Client: How can an antibody grip a helical surface where greasy side chains lie among charged and polar ones? My target is an HPt domain-containing protein from Monoglobus pectinilyticus.

The target sequence is: MTIIEFWDELGIDKDEVSARFVGNMDLAAKCTMKYIDDNTFNELQTAMAEQNYSGIEIAAHTLKGVAGNLGFSEIQKIGQRMVDNVRANIYDSLDEDFEKLKIEQKKVCELAKQL

The starting antibody Fv is: VH: EVQLQESGPSLVKPSQTLSLTCSVTGDEMYQHLPSWIRKFPGNKLEYMGYIGPLDMYYYHPSLKSRISITRDTSKNQHYLQLSSVTTEDTATYYCANLASSYWGEGTLVTVSA VL: DIVLTQSPATLSVTPGDSVSLSCRASQSVEDYLHWYQQKSHESPRLLIKYVPTLLSGIPSRFSGSGSGTDFTLSINSVETEDFGMYFCQQIHEETFTFGGGTKLEIK

Structure prediction before any mutation:
Amino acid sequence: MTIIEFWDELGIDKDEVSARFVGNMDLAAKCTMKYIDDNTFNELQTAMAEQNYSGIEIAAHTLKGVAGNLGFSEIQKIGQRMVDNVRANIYDSLDEDFEKLKIEQKKVCELAKQL
Amino acid sequence: EVQLQESGPSLVKPSQTLSLTCSVTGDEMYQHLPSWIRKFPGNKLEYMGYIGPLDMYYYHPSLKSRISITRDTSKNQHYLQLSSVTTEDTATYYCANLASSYWGEGTLVTVSA
Amino acid sequence: DIVLTQSPATLSVTPGDSVSLSCRASQSVEDYLHWYQQKSHESPRLLIKYVPTLLSGIPSRFSGSGSGTDFTLSINSVETEDFGMYFCQQIHEETFTFGGGTKLEIK
């Protein structure tokens, strides 16, 4: 599976992401594969389990940034919402958002293994 | 509208470390892959390097042992450190995105005893 | 490293003239070549990305042509605001090498 096929399968704006990497498809693919092993999602999961709201903000902020760079717009959107809510001291929706985030994370990582 | 602004010292002594900050406004950090370019006296441009997602990076081979590009996404900032500077490092330093479609105003750094 | 050689180093023209600026690569960069304009006291401005694509907002009097090793930036009927430096940049390899530049100046 090529990085272009990967973007198409996920409905990613390939023109925007490709331009961000200056058309360097190898770099884009390597960064996408490296995302599978990135520890940020596990850090978020730990912070959620501990109800460590400062840790949730830090991990979600990092995750949305990396996901945004790679074109994972749904992960970026959920991560941003979690950050915004923690900053506003709104915790009621964090569990629901995290469950949605787990679904998106699994989808992206399973497909990225085919690169 | 995306804006980039360099900040840091305008004069650095030989053998010291040059440290510059780029502040980004009007763009989400996820759309900006940090890079640095410099322009020498005589109008020569040199692409110094970039930092991508997950600490993937590129540094120009001539700078590889002396350069560090880092970022703080919580502040929308990225940084250049260039160690062991000489007078040959005197240049105008620009921060930019990887695609070089957004450039800062540039900051002149003079390396002089 | 890919070396980009721009010629001429200086081009003196009268407003209204049409000009061509050359960029030659030491090895093929396909169409992965950018063109920049830099006026005095300004940052470089991207004119053309991936020759021949003209960026939105750049006047249509600018055009890029070529592929492989030989590239040309053309300015049809030079205007007074066009004077300044012009650089090519290859983006085929991660070195992202710039050419030495061409100075477009008033005759």

Consultant: It has to cover the nonpolar parts without stranding polar groups away from water. Here the target's Phe21, Val22, Leu27 and Cys31 share the site with Glu16, Arg20, Lys34 and Asn69. All structures and binding effects I describe are computed, not measured. Numbering is sequential along each chain, and residues given without a chain name are the target's.

Client: What does heavy-chain Leu98Val do? That CDR-H3 leucine rests against Phe21 and Val22.

Consultant: Computed binding goes down. The mutant has no reliable pose, so I can only suggest that valine is too short to reach that nonpolar pair.

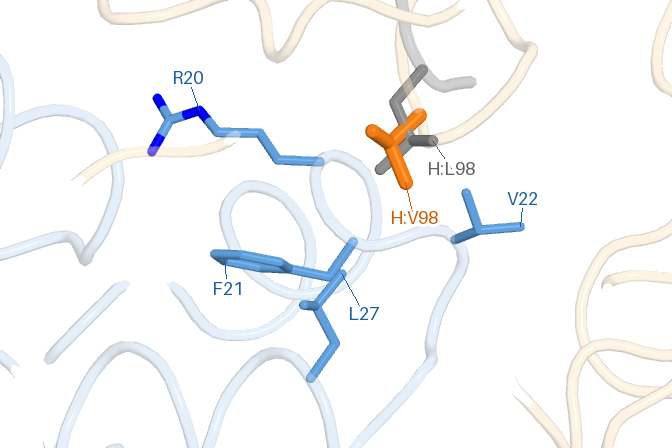
Heavy-chain Leu98Val near target Phe21 and Val22, with the old side chain gray, the new one orange and target residues blue. Each close-up shows one of several predicted models, with close polar atoms joined by dashes; the text follows the consensus of the predictions, so the two can differ.

Client: What about heavy-chain His32Tyr, Leu33Phe and Met56Val? The histidine grazes Asn69, the leucine meets Arg20 and Phe21, and the methionine lies along Leu27, Lys30, Cys31 and Lys34.

Consultant: A predicted gain makes this the running best. The tyrosine still only grazes Asn69, the phenylalanine adds Cys31, and the valine keeps Cys31 and Lys34. The phenyl ring may fill its space better, but the three edits share the credit.

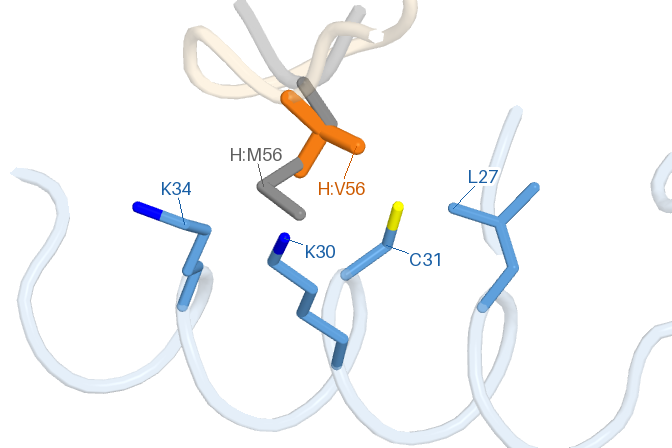
Heavy-chain Met56Val with target Leu27, Lys30, Cys31 and Lys34.

Client: Suppose we combine heavy-chain Phe33Val and Ala99Phe with light-chain Glu94Tyr. The phenylalanine touches Arg20, Phe21 and Cys31; the alanine skims Ala19 and Val22, and the glutamate skims Asn24.

Consultant: Predicted affinity decreases sharply, and no dependable pose emerges. Removing one ring could leave a hollow while adding two others could cause crowding.

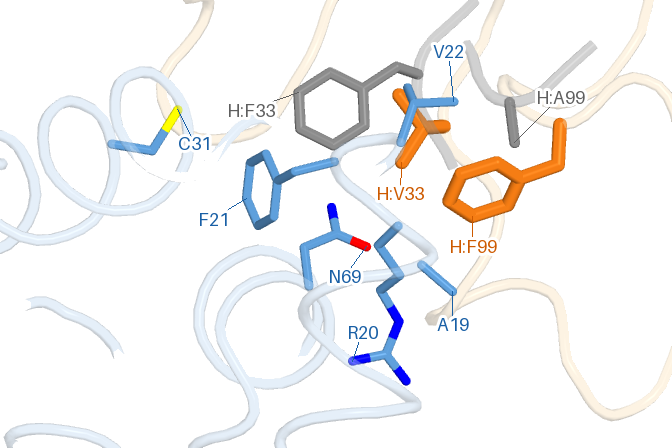
Heavy-chain Ala99Phe and Phe33Val near target Ala19, Arg20, Phe21 and Val22.

Client: And heavy-chain Leu98Gln with light-chain Tyr50Gly and Glu94His? The leucine covers Phe21 and Val22, and the glutamate brushes Asn24. The tyrosine touches Val22 and hydrogen-bonds to the backbone of Val22 and Gly23.

Consultant: That is a predicted loss. Glutamine hardly reaches Val22, and neither light-chain replacement holds a contact. Uncovering the nonpolar patch and giving up hydrogen bonds may both contribute.

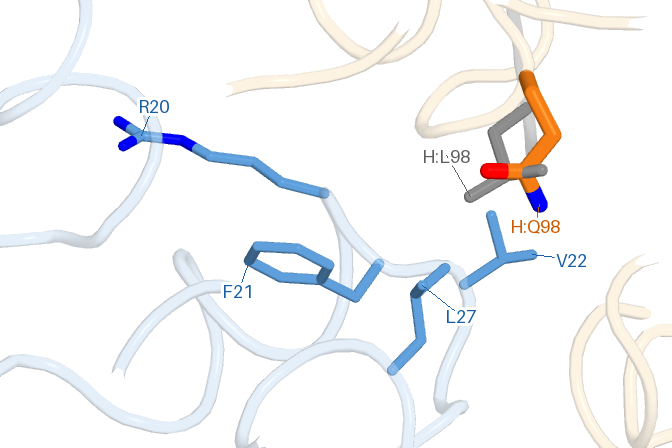
Heavy-chain Leu98Gln beside target Phe21 and Val22.

Client: How does heavy-chain Gly52Leu fare? That CDR-H2 glycine has no lasting target contact.

Consultant: Computed binding goes up, and the edit joins the running best. Leucine nestles against Phe21, Leu27 and Cys31, probably filling a hydrophobic space that glycine leaves empty.

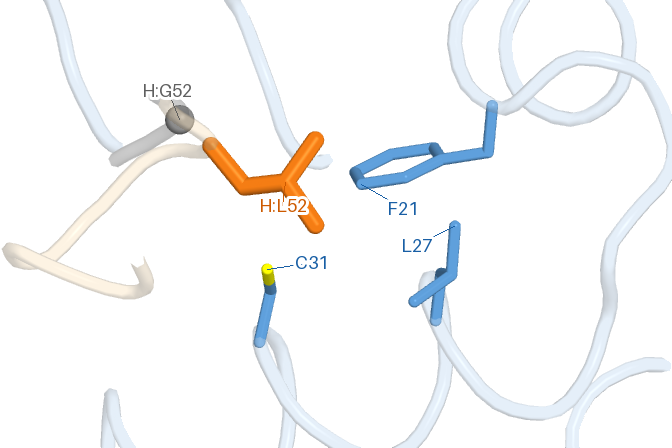
Heavy-chain Gly52Leu with target Phe21, Leu27 and Cys31.

Client: Nearby, the heavy-chain leucine at 54 touches Lys34, Tyr35, Asp38 and Val66. What follows from Leu54Phe?

Consultant: Predicted affinity decreases. The ring adds Cys31, but the pose shifts and heavy-chain Pro53 leaves Asn69. In this setting, accommodating the ring may cost more than the added contact returns.

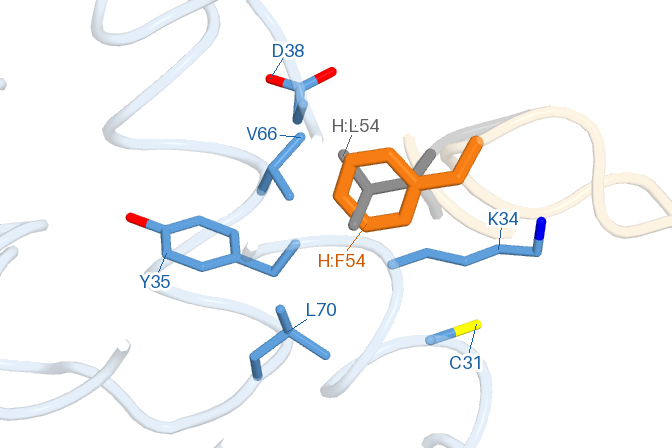
Heavy-chain Leu54Phe among target Cys31, Lys34, Tyr35, Asp38 and Val66.

Client: What happens with heavy-chain Gln31Lys, where the CDR-H1 glutamine lies against Arg20?

Consultant: It brings a predicted gain and is carried forward. Lysine keeps that contact and forms a salt bridge with Glu16, while heavy-chain Tyr30 settles against Arg20 and Gly68. These additions seem to outweigh placing a positive charge near the arginine.

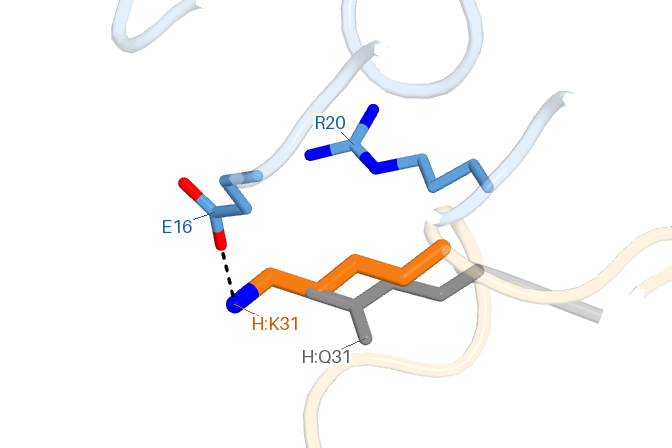
Heavy-chain Gln31Lys with target Glu16 and Arg20.

Client: Consider heavy-chain Tyr30Leu and Phe33Leu with light-chain Tyr50Gln. The first tyrosine touches Arg20 and Gly68 and has a backbone hydrogen bond to Asn69. The phenylalanine meets Arg20, Phe21 and Asn69, and the light-chain tyrosine holds Val22 and Gly23.

Consultant: Computed binding goes down steeply. The replacements for both tyrosines make only glancing contacts, the leucine at 33 retains just Arg20, and heavy-chain Leu98 loses Phe21 and Val22. Removing three broad rings likely loosens the whole interface.

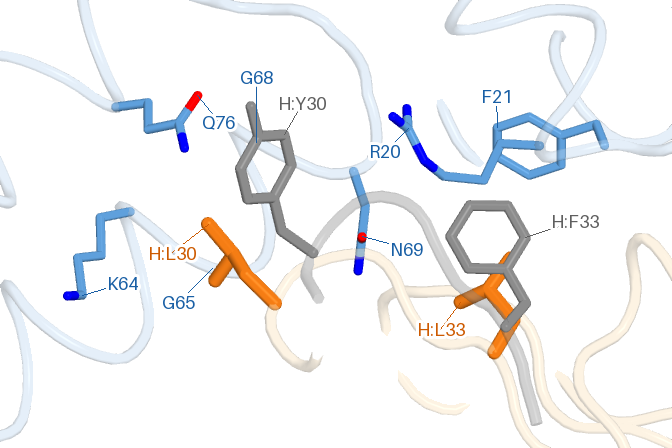
Heavy-chain Tyr30Leu and Phe33Leu near target Arg20, Phe21, Gly68 and Asn69.

Client: What of heavy-chain Pro53Leu? The proline sits against Asn69 and Leu70.

Consultant: The result is a predicted loss. Leucine adds Cys31 and Val66, yet heavy-chain Lys31 loses Arg20 and its salt bridge to Glu16. Proline restricts the backbone, so it may hold a loop shape that suits the neighbouring contacts.

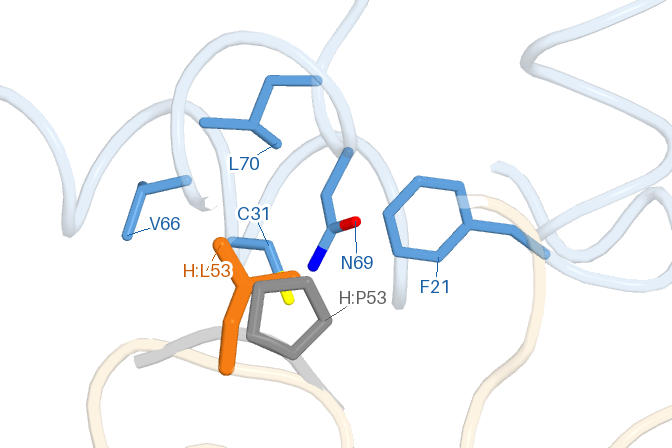
Heavy-chain Pro53Leu with target Cys31, Val66, Asn69 and Leu70.

Client: How about heavy-chain Leu98Tyr, replacing the leucine on Phe21 and Val22?

Consultant: Predicted affinity is essentially unchanged, so the running best keeps leucine. Tyrosine covers the same pair, though heavy-chain Tyr50 loses Leu27 and light-chain Tyr50 loses its bond to Gly23. The position appears to need nonpolar reach, which both residues offer.

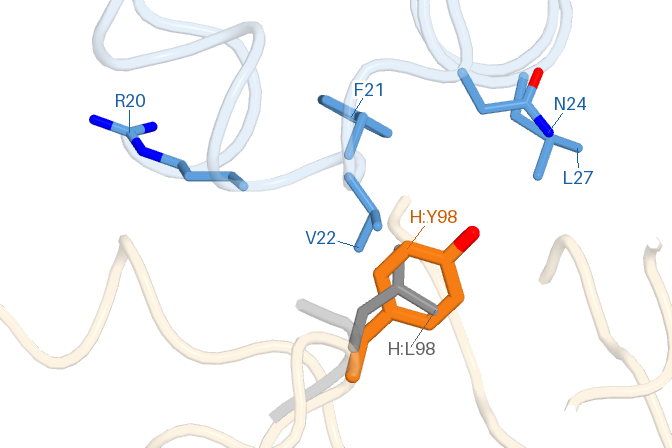
Heavy-chain Leu98Tyr beside target Phe21 and Val22.

Client: Heavy-chain Phe33Tyr adds a hydroxyl to the ring touching Arg20, Phe21 and Asn69. What does that do?

Consultant: It causes a large predicted loss. Tyrosine keeps all three neighbours and even hydrogen-bonds to the Asn69 backbone, so the contacts don't explain it. Perhaps stripping water from the hydroxyl, or fitting it into a tight space, costs more than the bond repays.

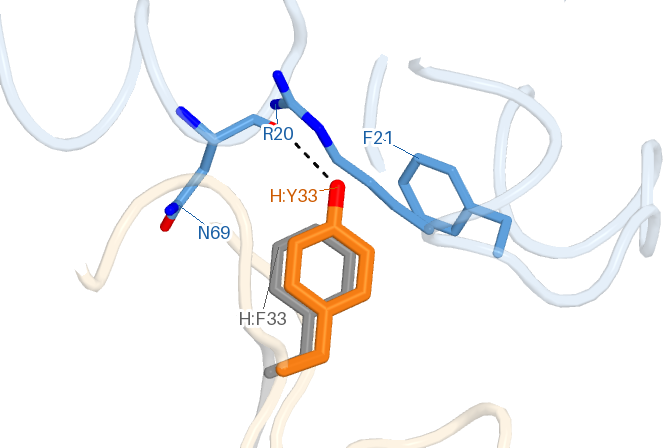
Heavy-chain Phe33Tyr with target Arg20, Phe21 and Asn69.

Client: Take heavy-chain Tyr30Arg with light-chain Glu93Lys and Phe96Asn. The tyrosine contacts Arg20, Gly68 and Asn69, the glutamate brushes Asn24, and the phenylalanine rests on Val22.

Consultant: Computed binding goes down. The new arginine pairs with Glu16 but sits close to the like-charged Arg20. The lysine makes a backbone hydrogen bond with Asn24, while the asparagine lets go of Val22. Repulsion and lost nonpolar cover may outweigh the new polar links.

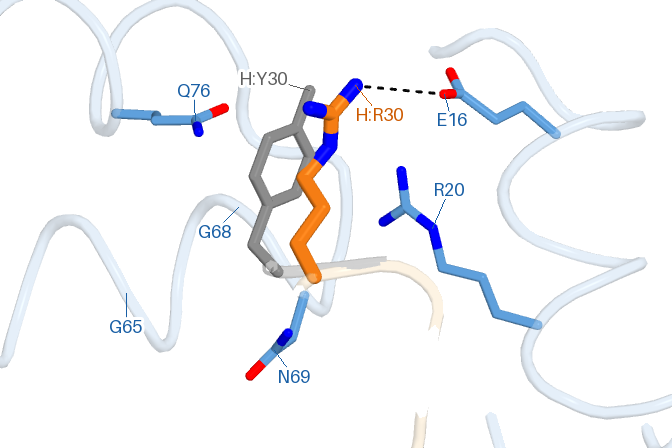
Heavy-chain Tyr30Arg near target Glu16, Arg20, Gly68 and Asn69.

Client: And heavy-chain Leu52Tyr, where leucine meets Phe21, Leu27 and Cys31?

Consultant: Predicted affinity decreases greatly. Tyrosine touches the same three residues, but heavy-chain Tyr50 loses Leu27. I infer that a space suited to leucine is too cramped or too nonpolar for a phenol ring.

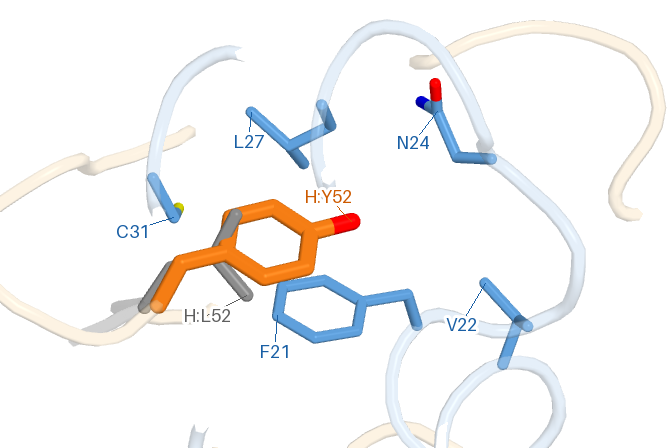
Heavy-chain Leu52Tyr with target Phe21, Leu27 and Cys31.

Client: What does heavy-chain Phe33Leu do alone? The ring's partners are still Arg20, Phe21 and Asn69.

Consultant: It gives a predicted loss. Leucine reaches all three, although heavy-chain Tyr30 comes off Arg20. A flat ring probably fits against Phe21 and the arginine better than a smaller, branched side chain does.

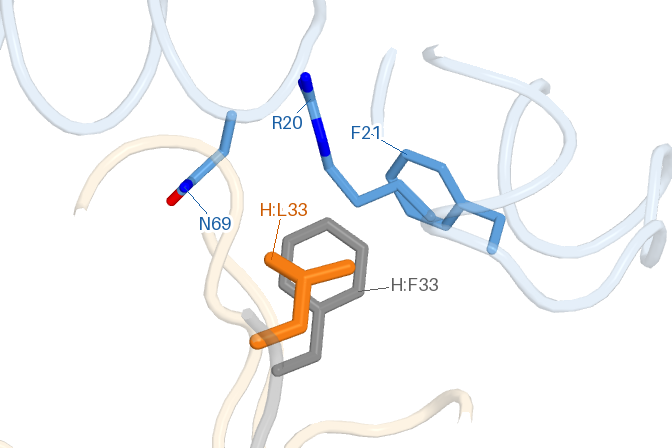
Heavy-chain Phe33Leu beside target Arg20, Phe21 and Asn69.

Client: What about heavy-chain Tyr30Gln, Phe33Ser and Tyr58Leu? The first two rings span Arg20, Phe21, Gly68 and Asn69 between them, while the third has no stable contact.

Consultant: Computed binding goes down by a wide margin. The new leucine reaches Leu27, but glutamine only skims Asn69 and serine only skims Arg20. Heavy-chain Leu98 also loses Phe21. Smaller polar residues presumably cannot supply the surface of the two CDR-H1 rings.

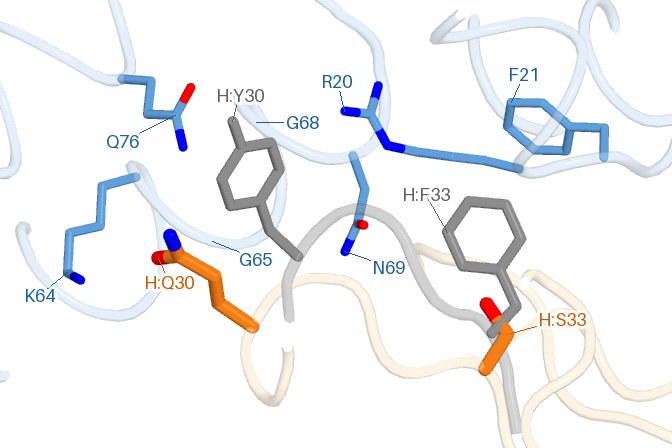
Heavy-chain Tyr30Gln and Phe33Ser near target Arg20, Phe21, Gly68 and Asn69.

Client: Suppose heavy-chain Leu54Phe comes with heavy-chain Ser101Glu and light-chain Asp31Thr. The leucine touches Lys34, Tyr35, Asp38 and Val66; the other two make no consistent contact.

Consultant: Predicted affinity increases, and all three enter the running best. The ring again adds Cys31, the other new residues stay off the target, and light-chain Tyr50 loses its Val22 packing and Gly23 bond. Contacts don't explain the reversal from the lone edit. The two companion edits, or the heavy-chain Lys31 acquired since, may change how the ring is accommodated.

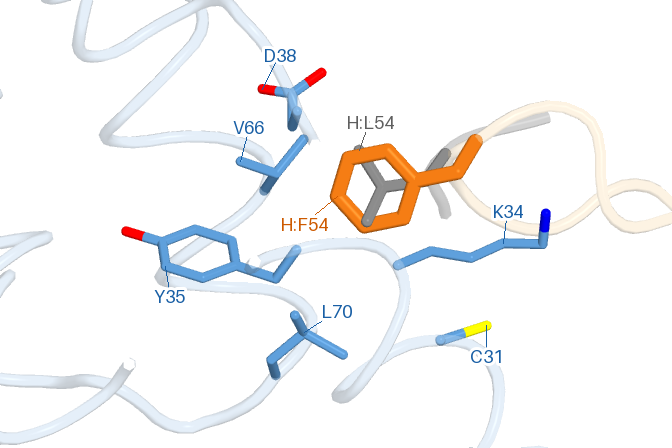
Heavy-chain Leu54Phe with target Cys31, Lys34, Tyr35, Asp38 and Val66.

Client: How do heavy-chain Met29Gln and Pro53Leu fare with light-chain Ile91Ala? The methionine has no firm contact, the proline touches Asn69, and the isoleucine touches Val22.

Consultant: Together they bring a heavy predicted loss. Glutamine stays off the target, and alanine barely reaches Val22 and Asn24. Leucine adds Cys31, Val66 and Leu70, but heavy-chain Lys31 loses its packing against Glu16, and heavy-chain Leu98 leaves Phe21. An altered loop and thinner cover on Val22 could both matter.

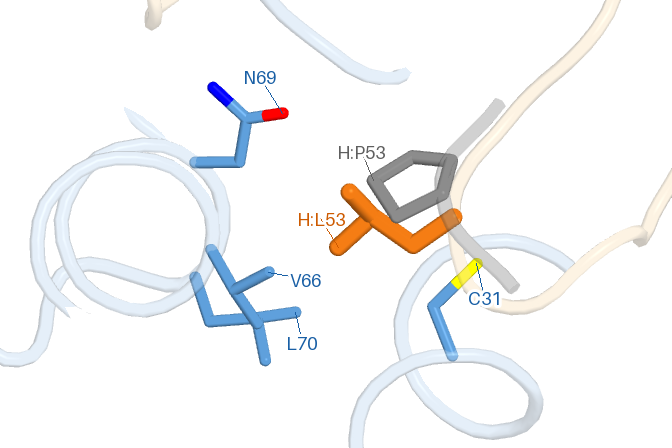
Heavy-chain Pro53Leu among target Cys31, Val66, Asn69 and Leu70.

Client: And heavy-chain Met29Gln and Leu98Tyr with light-chain Glu94Ser? Of the old residues, only the leucine holds the target, at Phe21 and Val22.

Consultant: Computed binding goes down markedly. Tyrosine keeps both partners, the other two make no steady contact, and heavy-chain Tyr50 loses Leu27. That much resembles the neutral tyrosine mutant, so the contacts leave the drop unexplained. The methionine might support its loop, but no mutant tests it alone.

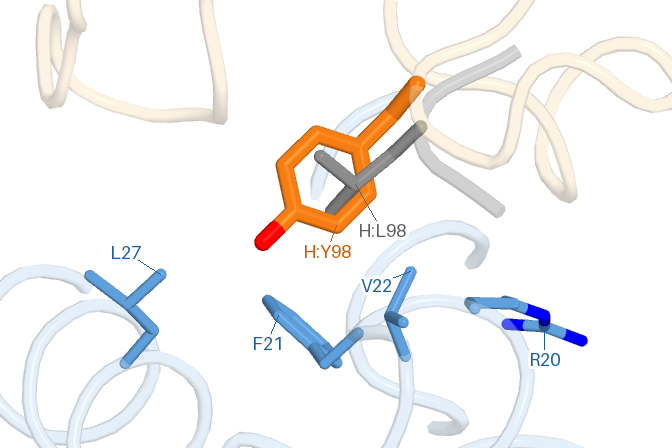
Heavy-chain Leu98Tyr near target Phe21, Val22 and Leu27.

Client: Which design comes out best overall?

Consultant: The one carrying heavy-chain Gln31Lys, His32Tyr, Leu33Phe, Gly52Leu, Leu54Phe, Met56Val and Ser101Glu, plus light-chain Asp31Thr. It shows a large predicted gain over the start, and its interface is modelled with confidence.

Its sequence is: VH: EVQLQESGPSLVKPSQTLSLTCSVTGDEMYKYFPSWIRKFPGNKLEYMGYILPFDVYYYHPSLKSRISITRDTSKNQHYLQLSSVTTEDTATYYCANLASEYWGEGTLVTVSA VL: DIVLTQSPATLSVTPGDSVSLSCRASQSVETYLHWYQQKSHESPRLLIKYVPTLLSGIPSRFSGSGSGTDFTLSINSVETEDFGMYFCQQIHEETFTFGGGTKLEIK

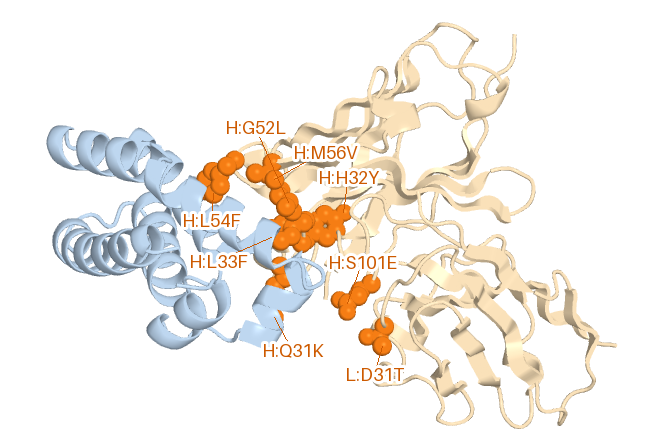
The whole final complex, with the target pale blue, the binder pale orange and side chains that differ from the start as orange spheres.

Client: So what does this target want from a binder?

Consultant: The predictions favor closely fitted nonpolar cover around Phe21. In the heavy chain, that means phenylalanine at 33, leucine at 52 against Leu27 and Cys31, and leucine or tyrosine at 98 reaching Val22, which light-chain Ile91 also covers.

Around that core, they favor heavy-chain Lys31 paired with Glu16 and heavy-chain Pro53 against Asn69. Heavy-chain Tyr30 lies across Arg20 and Gly68 and looks worth keeping, though it is only ever replaced alongside other edits. Heavy-chain Phe54 and Val56 cover the stretch around Cys31 and Lys34, with the ring's value depending on context.

They disfavor tyrosine at heavy-chain 33 or 52, smaller side chains at heavy-chain 33 or 98, and leucine in place of the proline. An extra contact or hydrogen bond is no assurance of a predicted gain here, especially when neighbouring contacts are lost in exchange.